The target was the coenzyme A biosynthesis bifunctional protein CoaBC from Actinomycetes.

Target sequence: MSYDYILHVSDVARWPAALSNLGNLTQLGLAHGIVVIVNGTGVYALQGANDWTAQMEAAARAGVDFFACARSLANHEFVDGTLPEWLGQVPAAIPAIREWTKDGATYIKP

Starting minibinder sequence: PSKGMSREEILEYVREEARKQLREYSKEMESPEDYEEVIVGYVAEFKDLPKEDLRAVAEVALEEVNAFLASLGEPPLPESFLDEIEAFFAALN

Predicted starting complex, target first:
């Protein structure tokens, strides 16, 4: 899978900026080229239903791919079976980012 | 890319690639957890190897991460992290 843009959210406090960037890119019709990769405390936003997860879900329906770092989920004791259906996982976020940038994706850390 | 590679070739590859990755992406690494992910990534890349070879891969990657952290004046990741990686991958299987 080749992406145009990587949005890396590693800190829960950066989600508002990340979602603003994501909204702008999807409005430009670029959703299918976007991957959002979440690690660190960024995974806390993935719990439950809230305004942020509603925006993520809308972006996923527009074609944005979402991945969480499985290592981060384990580190932060994420409850199994509570993850959104649109969320994928990678073993680790940092190596996935490296592979995507090698394939030409532009890295954005909001 | 373990296909056709000896143990020595794999460990050399991991060492060289870890050094390069750390230099290229140090700005994107804000916490110890990000550095742990470098090691996890190499173990995941070679997941089909025997357990002792996977441990050796993790050890080489940890050595490179800790050398890099030392160059920044930062504390090393502990040796106990190798046991955590083994447990993490065992739980995925």
């Amino acid at each position: 899978m080749s992406y145009d843009y990587i949005l890396h959210v590693s800190d829960v406090a950066r989600w508002p900026a990340a979602l603003s960037n994501l909204g702008n890119l999807t409005q430009l019709g670029l959703a299918h080229g976007i991957v959002v990769i979440v690690n660190g405390t960024g995974v806390y936003a993935l719990q439950g239903a809230n305004d942020w997860t509603a925006q993520m879900e809308a972006a996923a329906r527009a074609g944005v791919d979402f991945f969480a770092c499985a290592r981060s989920l384990a580190n932060h004791e994420f409850v199994d079976g509570t993850l959104p259906e649109w969320l994928g996982q990678v073993p680790a976020a940092i190596p996935a980012i490296r592979e995507w940038t090698k394939d030409g994706a532009t890295y954005i850390k909001p | 890319p373990s296909k056709g590679m000896s143990r020595e070739e794999i460990l050399e590859y991991v060492r060289e690639e870890a050094r390069k990755q750390l230099r290229e992406y140090s700005k994107e690494m804000e916490s110890p957890e990000d550095y742990e992910e470098v090691i996890v990534g190499y173990v995941a890349e070679f997941k089909d190897l025997p357990k002792e070879d996977l441990r050796a891969v993790a050890e080489v990657a940890l050595e490179e991460v800790n050398a890099f952290l030392a160059s920044l004046g930062e504390p090393p990741l502990p040796e106990s992290f190798l046991d955590e990686i083994e447990a993490f991958f065992a739980a995925l299987n």

All structures here were computed, and every effect on binding was judged from a predicted interface rather than measured.

The first candidate carried Y25E+F88I, and its modelled interaction was weaker than that of the starting design. It removed aromatic rings from helices 1 and 4 of the binder, leaving an acid and a smaller branched side chain. Neither design could be placed reliably on the target, so no particular contact explained the loss.

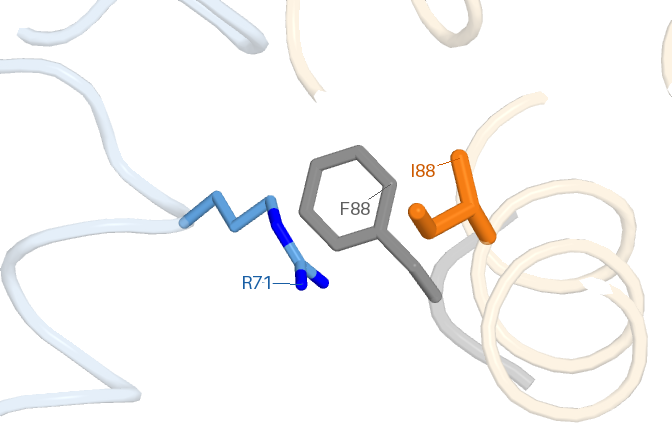
F88I is shown near target R71, with the old binder laid onto the new pose and, as in all close-ups, the old side chain gray, the new one orange and target residues blue. Only one of the repeated predictions is pictured each time, with dashes for its possible hydrogen bonds; the discussion ignores those that don't recur across predictions.

E36Q+E37L, also made in the starting design, weakened the modelled interaction. Neighbouring glutamates in binder helix 2 became a neutral amide and a hydrophobic leucine. Losing negative charge may have mattered, but the binding geometry remained uncertain.

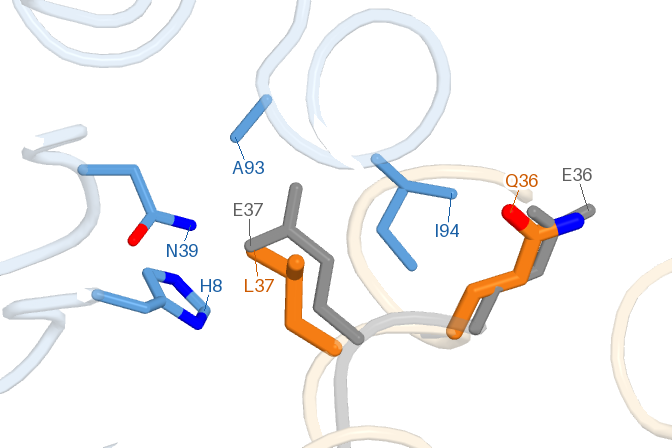
E36Q+E37L is shown with target H8, N39, A93 and I94, the old binder laid onto the new pose.

With E17H, the predicted interaction got weaker. A flexible acid in binder helix 1 gave way to a mostly neutral ring, and neither version had dependable contacts to compare.

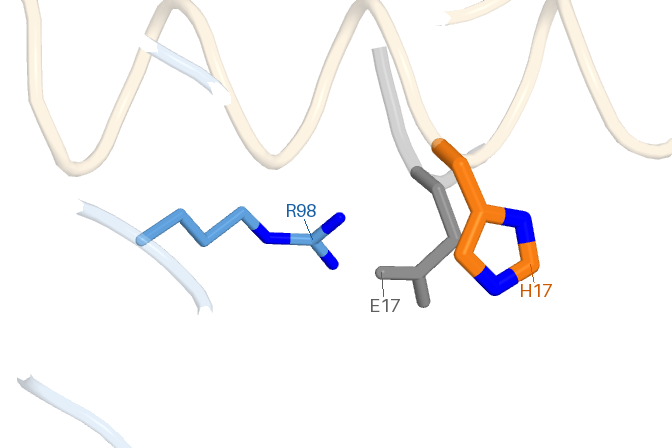
Binder mutation E17H is shown beside target R98.

Q21F gave a weaker modelled interaction than the start. Replacing a polar amide with phenylalanine added hydrophobic surface to binder helix 1, yet the binder still found no well-defined position on the target.

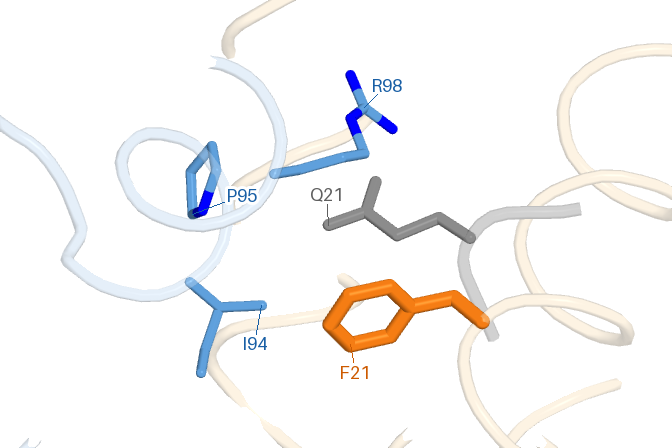
Q21F appears with target I94, P95 and R98.

The next candidate, E37P, weakened the computed interaction. Proline removed a charge and a backbone hydrogen-bond donor from binder helix 2. Either could have been costly, though the placement was too uncertain to tell.

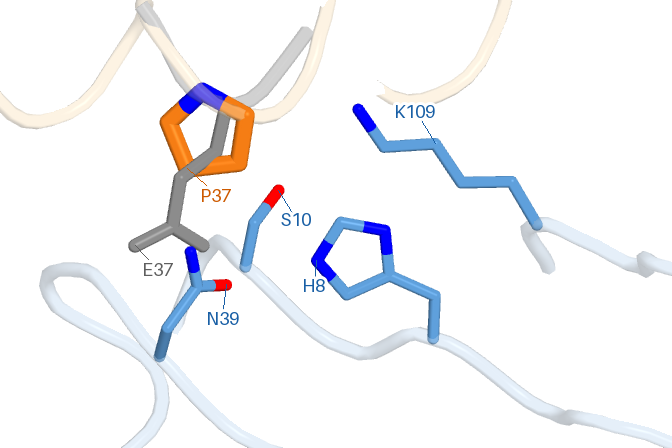
E37P is shown with target H8, S10, N39 and K109, the old binder superimposed on the new pose.

G41A made the modelled interaction weaker. Alanine generally suits a helix better than glycine, but the extra methyl group in binder helix 2 brought no benefit here, and there were no trustworthy contacts to say why.

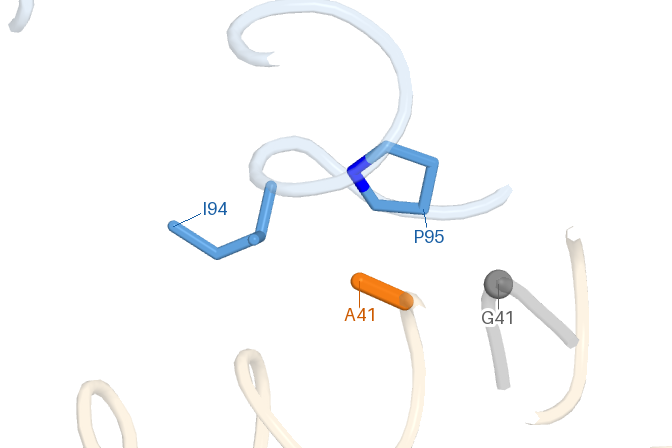
G41A is drawn alongside target I94 and P95.

For Q21F+F88A, the predicted interaction was weaker, and the starting sequence remained the best design so far. The binder gained a ring on helix 1 and lost one from helix 4. With its position still unresolved, the result had no clear structural explanation.

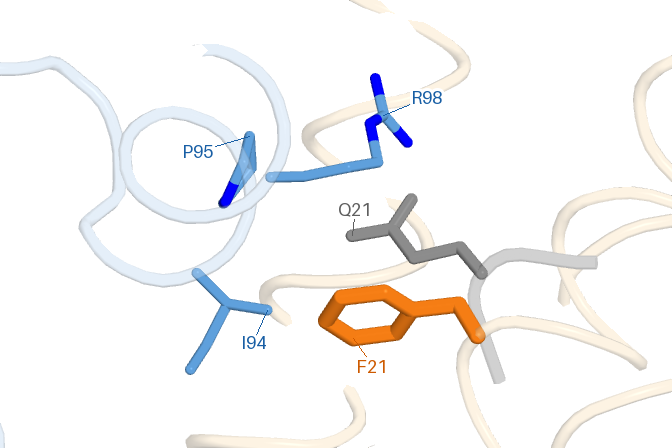
The Q21F mutation of this pair is shown with target I94, P95 and R98.

E17D made the modelled interaction much stronger. The binder now took up a well-defined position, with D17 on helix 1 forming a salt bridge to target R98. Aspartate has the same charge as glutamate but is one methylene shorter, so the gain probably came from geometry: a shorter, less flexible arm may have presented its carboxylate better to the arginine. This candidate became the best design so far, and E17D was carried forward.

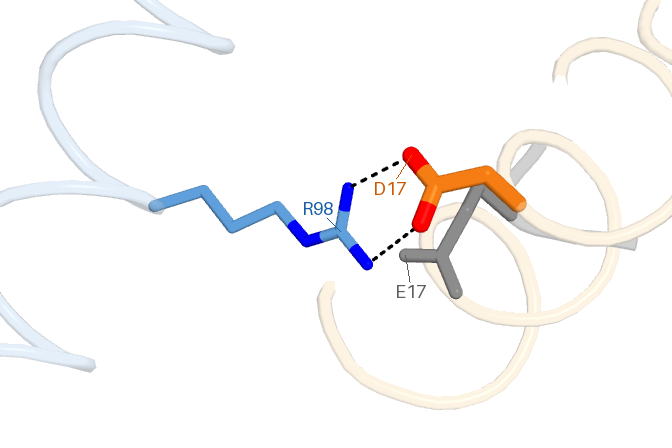
Binder mutation E17D is shown beside target R98.

On that background, F88L left the predicted interaction much weaker. F88, on binder helix 4, had rested against target A70, R71 and A74, whereas leucine kept no consistent contact. Binder F81 settled more closely against target R71 without making up the loss. The broad, flat ring apparently covered the alanines and the arginine side chain in a way that leucine could not, and F88 was retained.

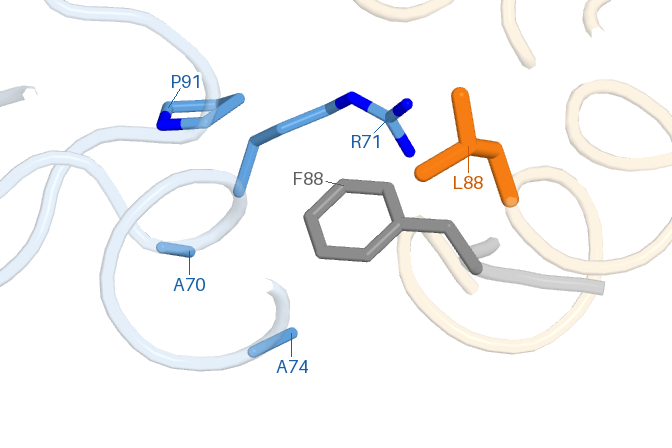
F88L appears with target A70, R71, A74 and P91.

K20E+F81V strengthened the modelled interaction. On binder helix 1, K20 had only grazed target R98, a residue of like charge, while E20 formed a salt bridge with it. On helix 4, F81 had made marginal contact with target R71, and V81 made no lasting contact. The charge reversal was the more obvious explanation, but neither mutation was tested alone, so the credit could not be divided. Both joined E17D in the best design so far.

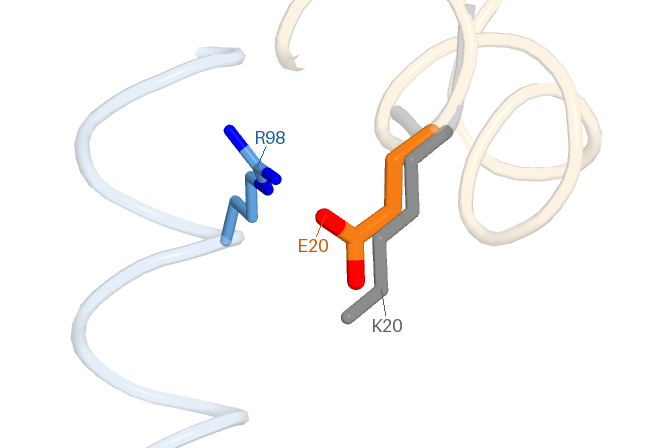
The K20E mutation of this pair is drawn with target R98.

With E30D+V40E, the computed interaction became much weaker, and the binder no longer had a reliable placement. Binder E30, in a loop, had formed a salt bridge with target K109, and V40 on helix 2 had nestled against target R71, P91 and A92. The shorter acid may have fallen short of the lysine, or the new glutamate may have been ill suited to a partly nonpolar patch. The pair did not distinguish these possibilities.

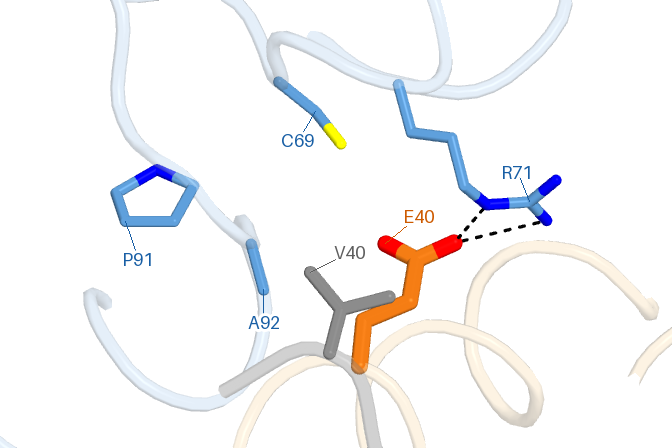
The V40E mutation is shown among target C69, R71, P91 and A92.

E20D+D34K produced a weaker modelled interaction. Binder D20 only brushed target R98, where E20 had made a salt bridge. On helix 2, D34 had hydrogen-bonded to target N39 and lain against target I94, but K34 kept just a faint contact with the latter.

The rest of the interface shifted too. Binder E24 gained a salt bridge to target R98, and binder Y25 and E36 gained packing against target I94 and R71, respectively. Meanwhile, binder M29 lost its packing with target I94, as did binder E37 with target N39. The new contacts evidently did not compensate, and neither mutation was kept.

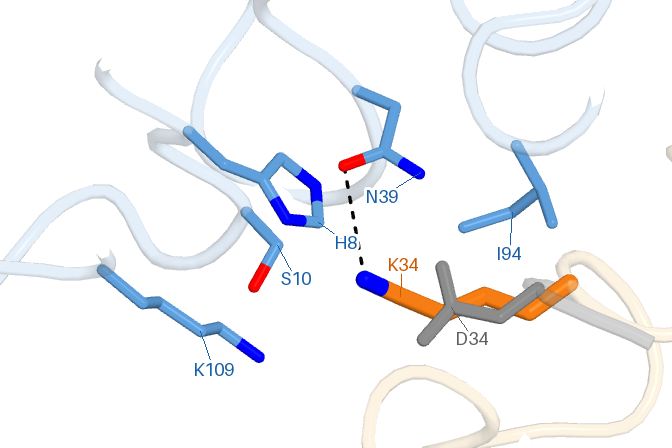
The D34K mutation appears with target H8, S10, N39, I94 and K109.

The predicted interaction got weaker with E33K. On binder helix 2, E33 had hydrogen-bonded to target S72, N75 and H76. Lysine lost those bonds and brought a positive charge close to target R71. This polar site seemed to favor a hydrogen-bond acceptor, and repulsion from the arginine probably added to the cost.

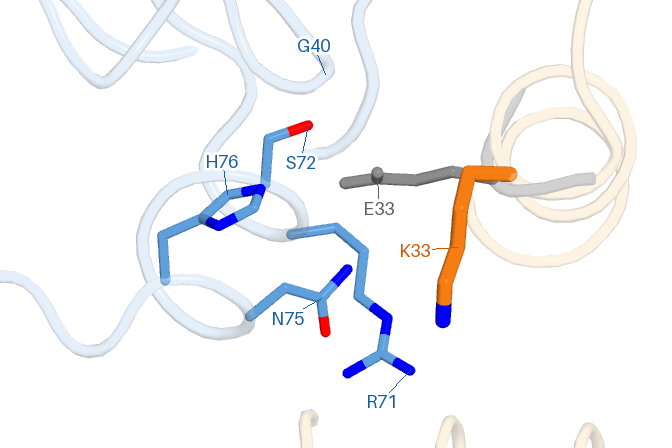
E33K is shown with target G40, R71, S72, N75 and H76.

E37V weakened the modelled interaction greatly. Binder E37 had reached from helix 2 to lie against target N39, C69, A92, A93 and I94, hydrogen-bonding to N39 and to the backbone of A93 and I94. Backbone amides at the start of a helix, where those two target residues sat, are good partners for a carboxylate. Valine's short, nonpolar side chain could make no such bonds, which plausibly explained why the binder's position became uncertain.

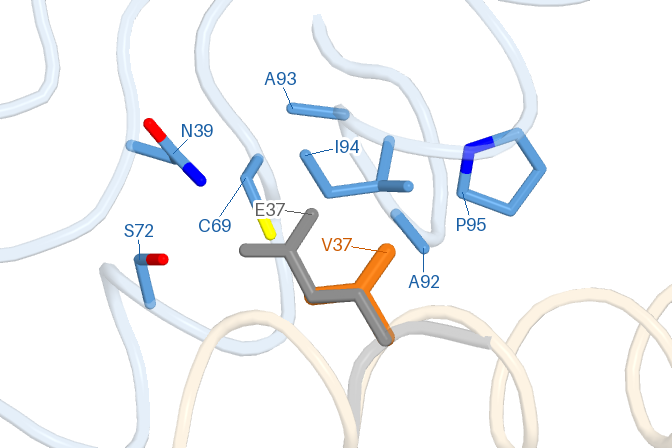
E37V is laid onto the earlier design's pose, with target residues including N39, C69, A92, A93 and I94.

E37R, at the same position, also gave a much weaker predicted interaction, with no dependable binding geometry. Arginine was long and polar, but it was also bulkier, positively charged and a hydrogen-bond donor. Taken with valine, it suggested that the site around target N39, A93 and I94 needed an acceptor of the right size and charge. The earlier loss with proline was consistent with that reading.

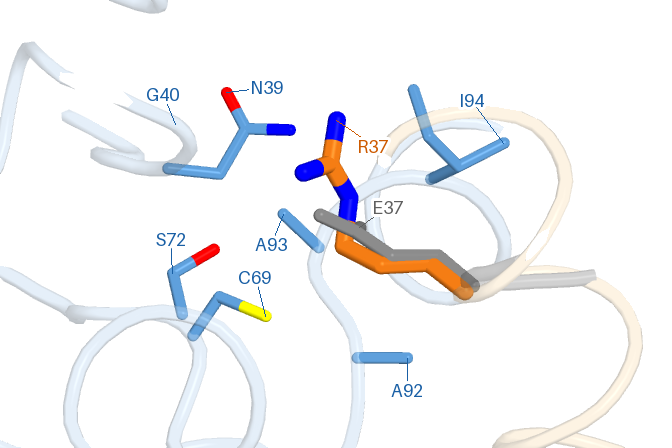
E37R is laid onto the earlier design's pose, with target residues including N39, G40, S72, A93 and I94.

Q21D+G41Y sharply weakened the computed interaction and left the binder without a settled position. Q21 on binder helix 1 had lain along target R98, while G41 on helix 2 had lightly touched target A92 and P95. Tyrosine may have been too large for the space beside glycine, and aspartate may have lost the packing that glutamine supplied. Either mutation, or both, could have been responsible.

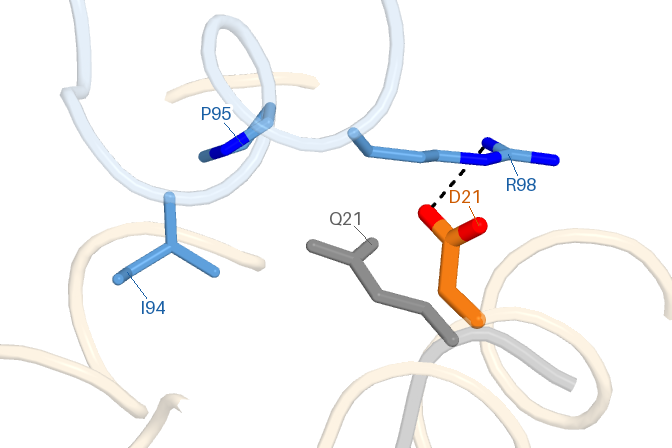
The Q21D mutation is drawn with target I94, P95 and R98.

When F88I was made alone in the best design so far, the modelled interaction became much weaker. Isoleucine still contacted target R71 and A74 but lost A70. Elsewhere, binder Y25 gained a hydrogen bond to target T101, and binder E33 packed against target N75. These modest contact changes did not fully explain so large a drop, but the results for leucine and isoleucine both pointed to a preference for the aromatic ring.

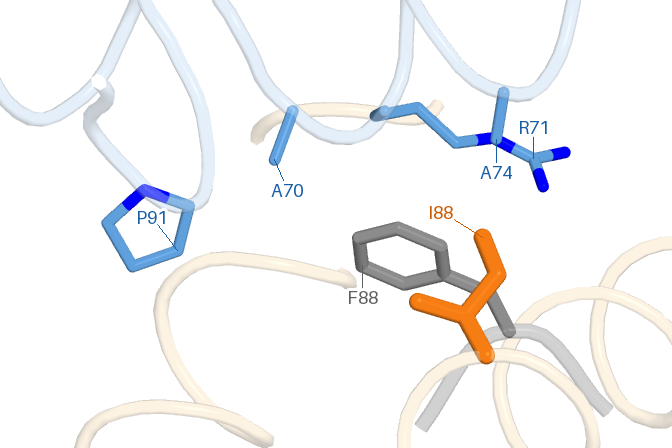
F88I is shown with target A70, R71, A74 and P91.

With E28I, the modelled interaction got stronger. At the end of binder helix 1, E28 had lain against target I97 and Y107, placing a charge by a largely hydrophobic surface. Isoleucine kept those contacts and added target I94, probably a better chemical match. Binder Y25 also gained a hydrogen bond to target T101, although the same bond had appeared with F88I and so was no guarantee of improvement. E28I was carried forward.

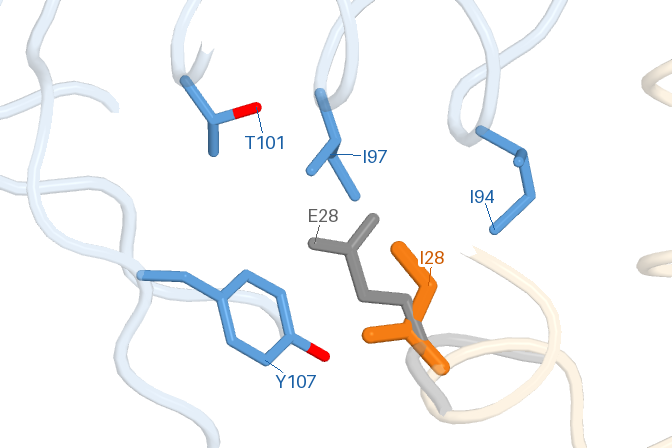
E28I appears with target I94, I97, T101 and Y107.

E30H left the predicted interaction essentially unchanged. In the binder loop, the salt bridge from E30 to target K109 was replaced by a hydrogen bond from histidine to the same lysine. A polar partner seemed sufficient there, even without a negative charge. With no clear gain, E30 was retained.

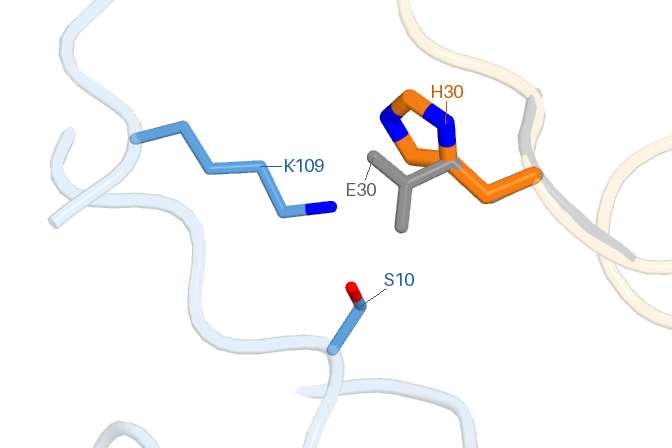
E30H is drawn beside target S10 and K109.

The best design overall carried E17D+K20E+E28I+F81V. Its interface was confidently predicted, and its modelled interaction was much stronger than that of the starting design.

Final sequence: PSKGMSREEILEYVREDAREQLREYSKIMESPEDYEEVIVGYVAEFKDLPKEDLRAVAEVALEEVNAFLASLGEPPLPESVLDEIEAFFAALN

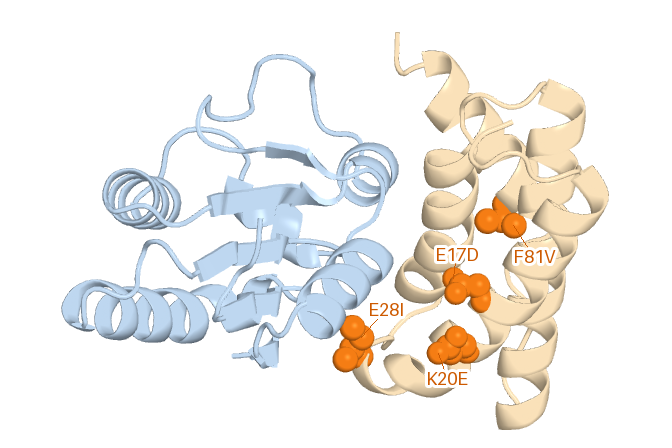
The whole final complex is shown with the target pale blue, the binder pale orange and the side chains that differ from the start as orange spheres.

Against this target, the predictions favored a binder that met basic residues with well-placed acids. On binder helix 1, D17 and E20 paired with target R98, while Q21 and Y25 packed against it. Length appeared to matter as well as charge: aspartate was preferred at binder position 17, whereas at position 20 glutamate made the salt bridge and aspartate, tested only in a pair, did not. Binder E36 and E84 paired with target R71, and target K109 accepted either glutamate or histidine at binder position 30.

On helix 2, the predictions favored hydrogen-bond acceptors, above all binder E37 against target N39 and the backbone of A93 and I94. Binder E33 served target S72, N75 and H76, and binder D34 also bonded to target N39. Nonpolar patches were best matched by binder I28 against target I94, I97 and Y107, by binder V40 and A44 near target P91, and by the ring of binder F88 over target A70, R71 and A74.

The changes to avoid, by these predictions, were a positive charge at binder position 33 or 37, loss of the carboxylate at 37, and an aliphatic replacement for F88. Lysine at binder position 34, an acid at 40 and a bulky ring at 41 also looked unfavorable, though each was seen only alongside another mutation.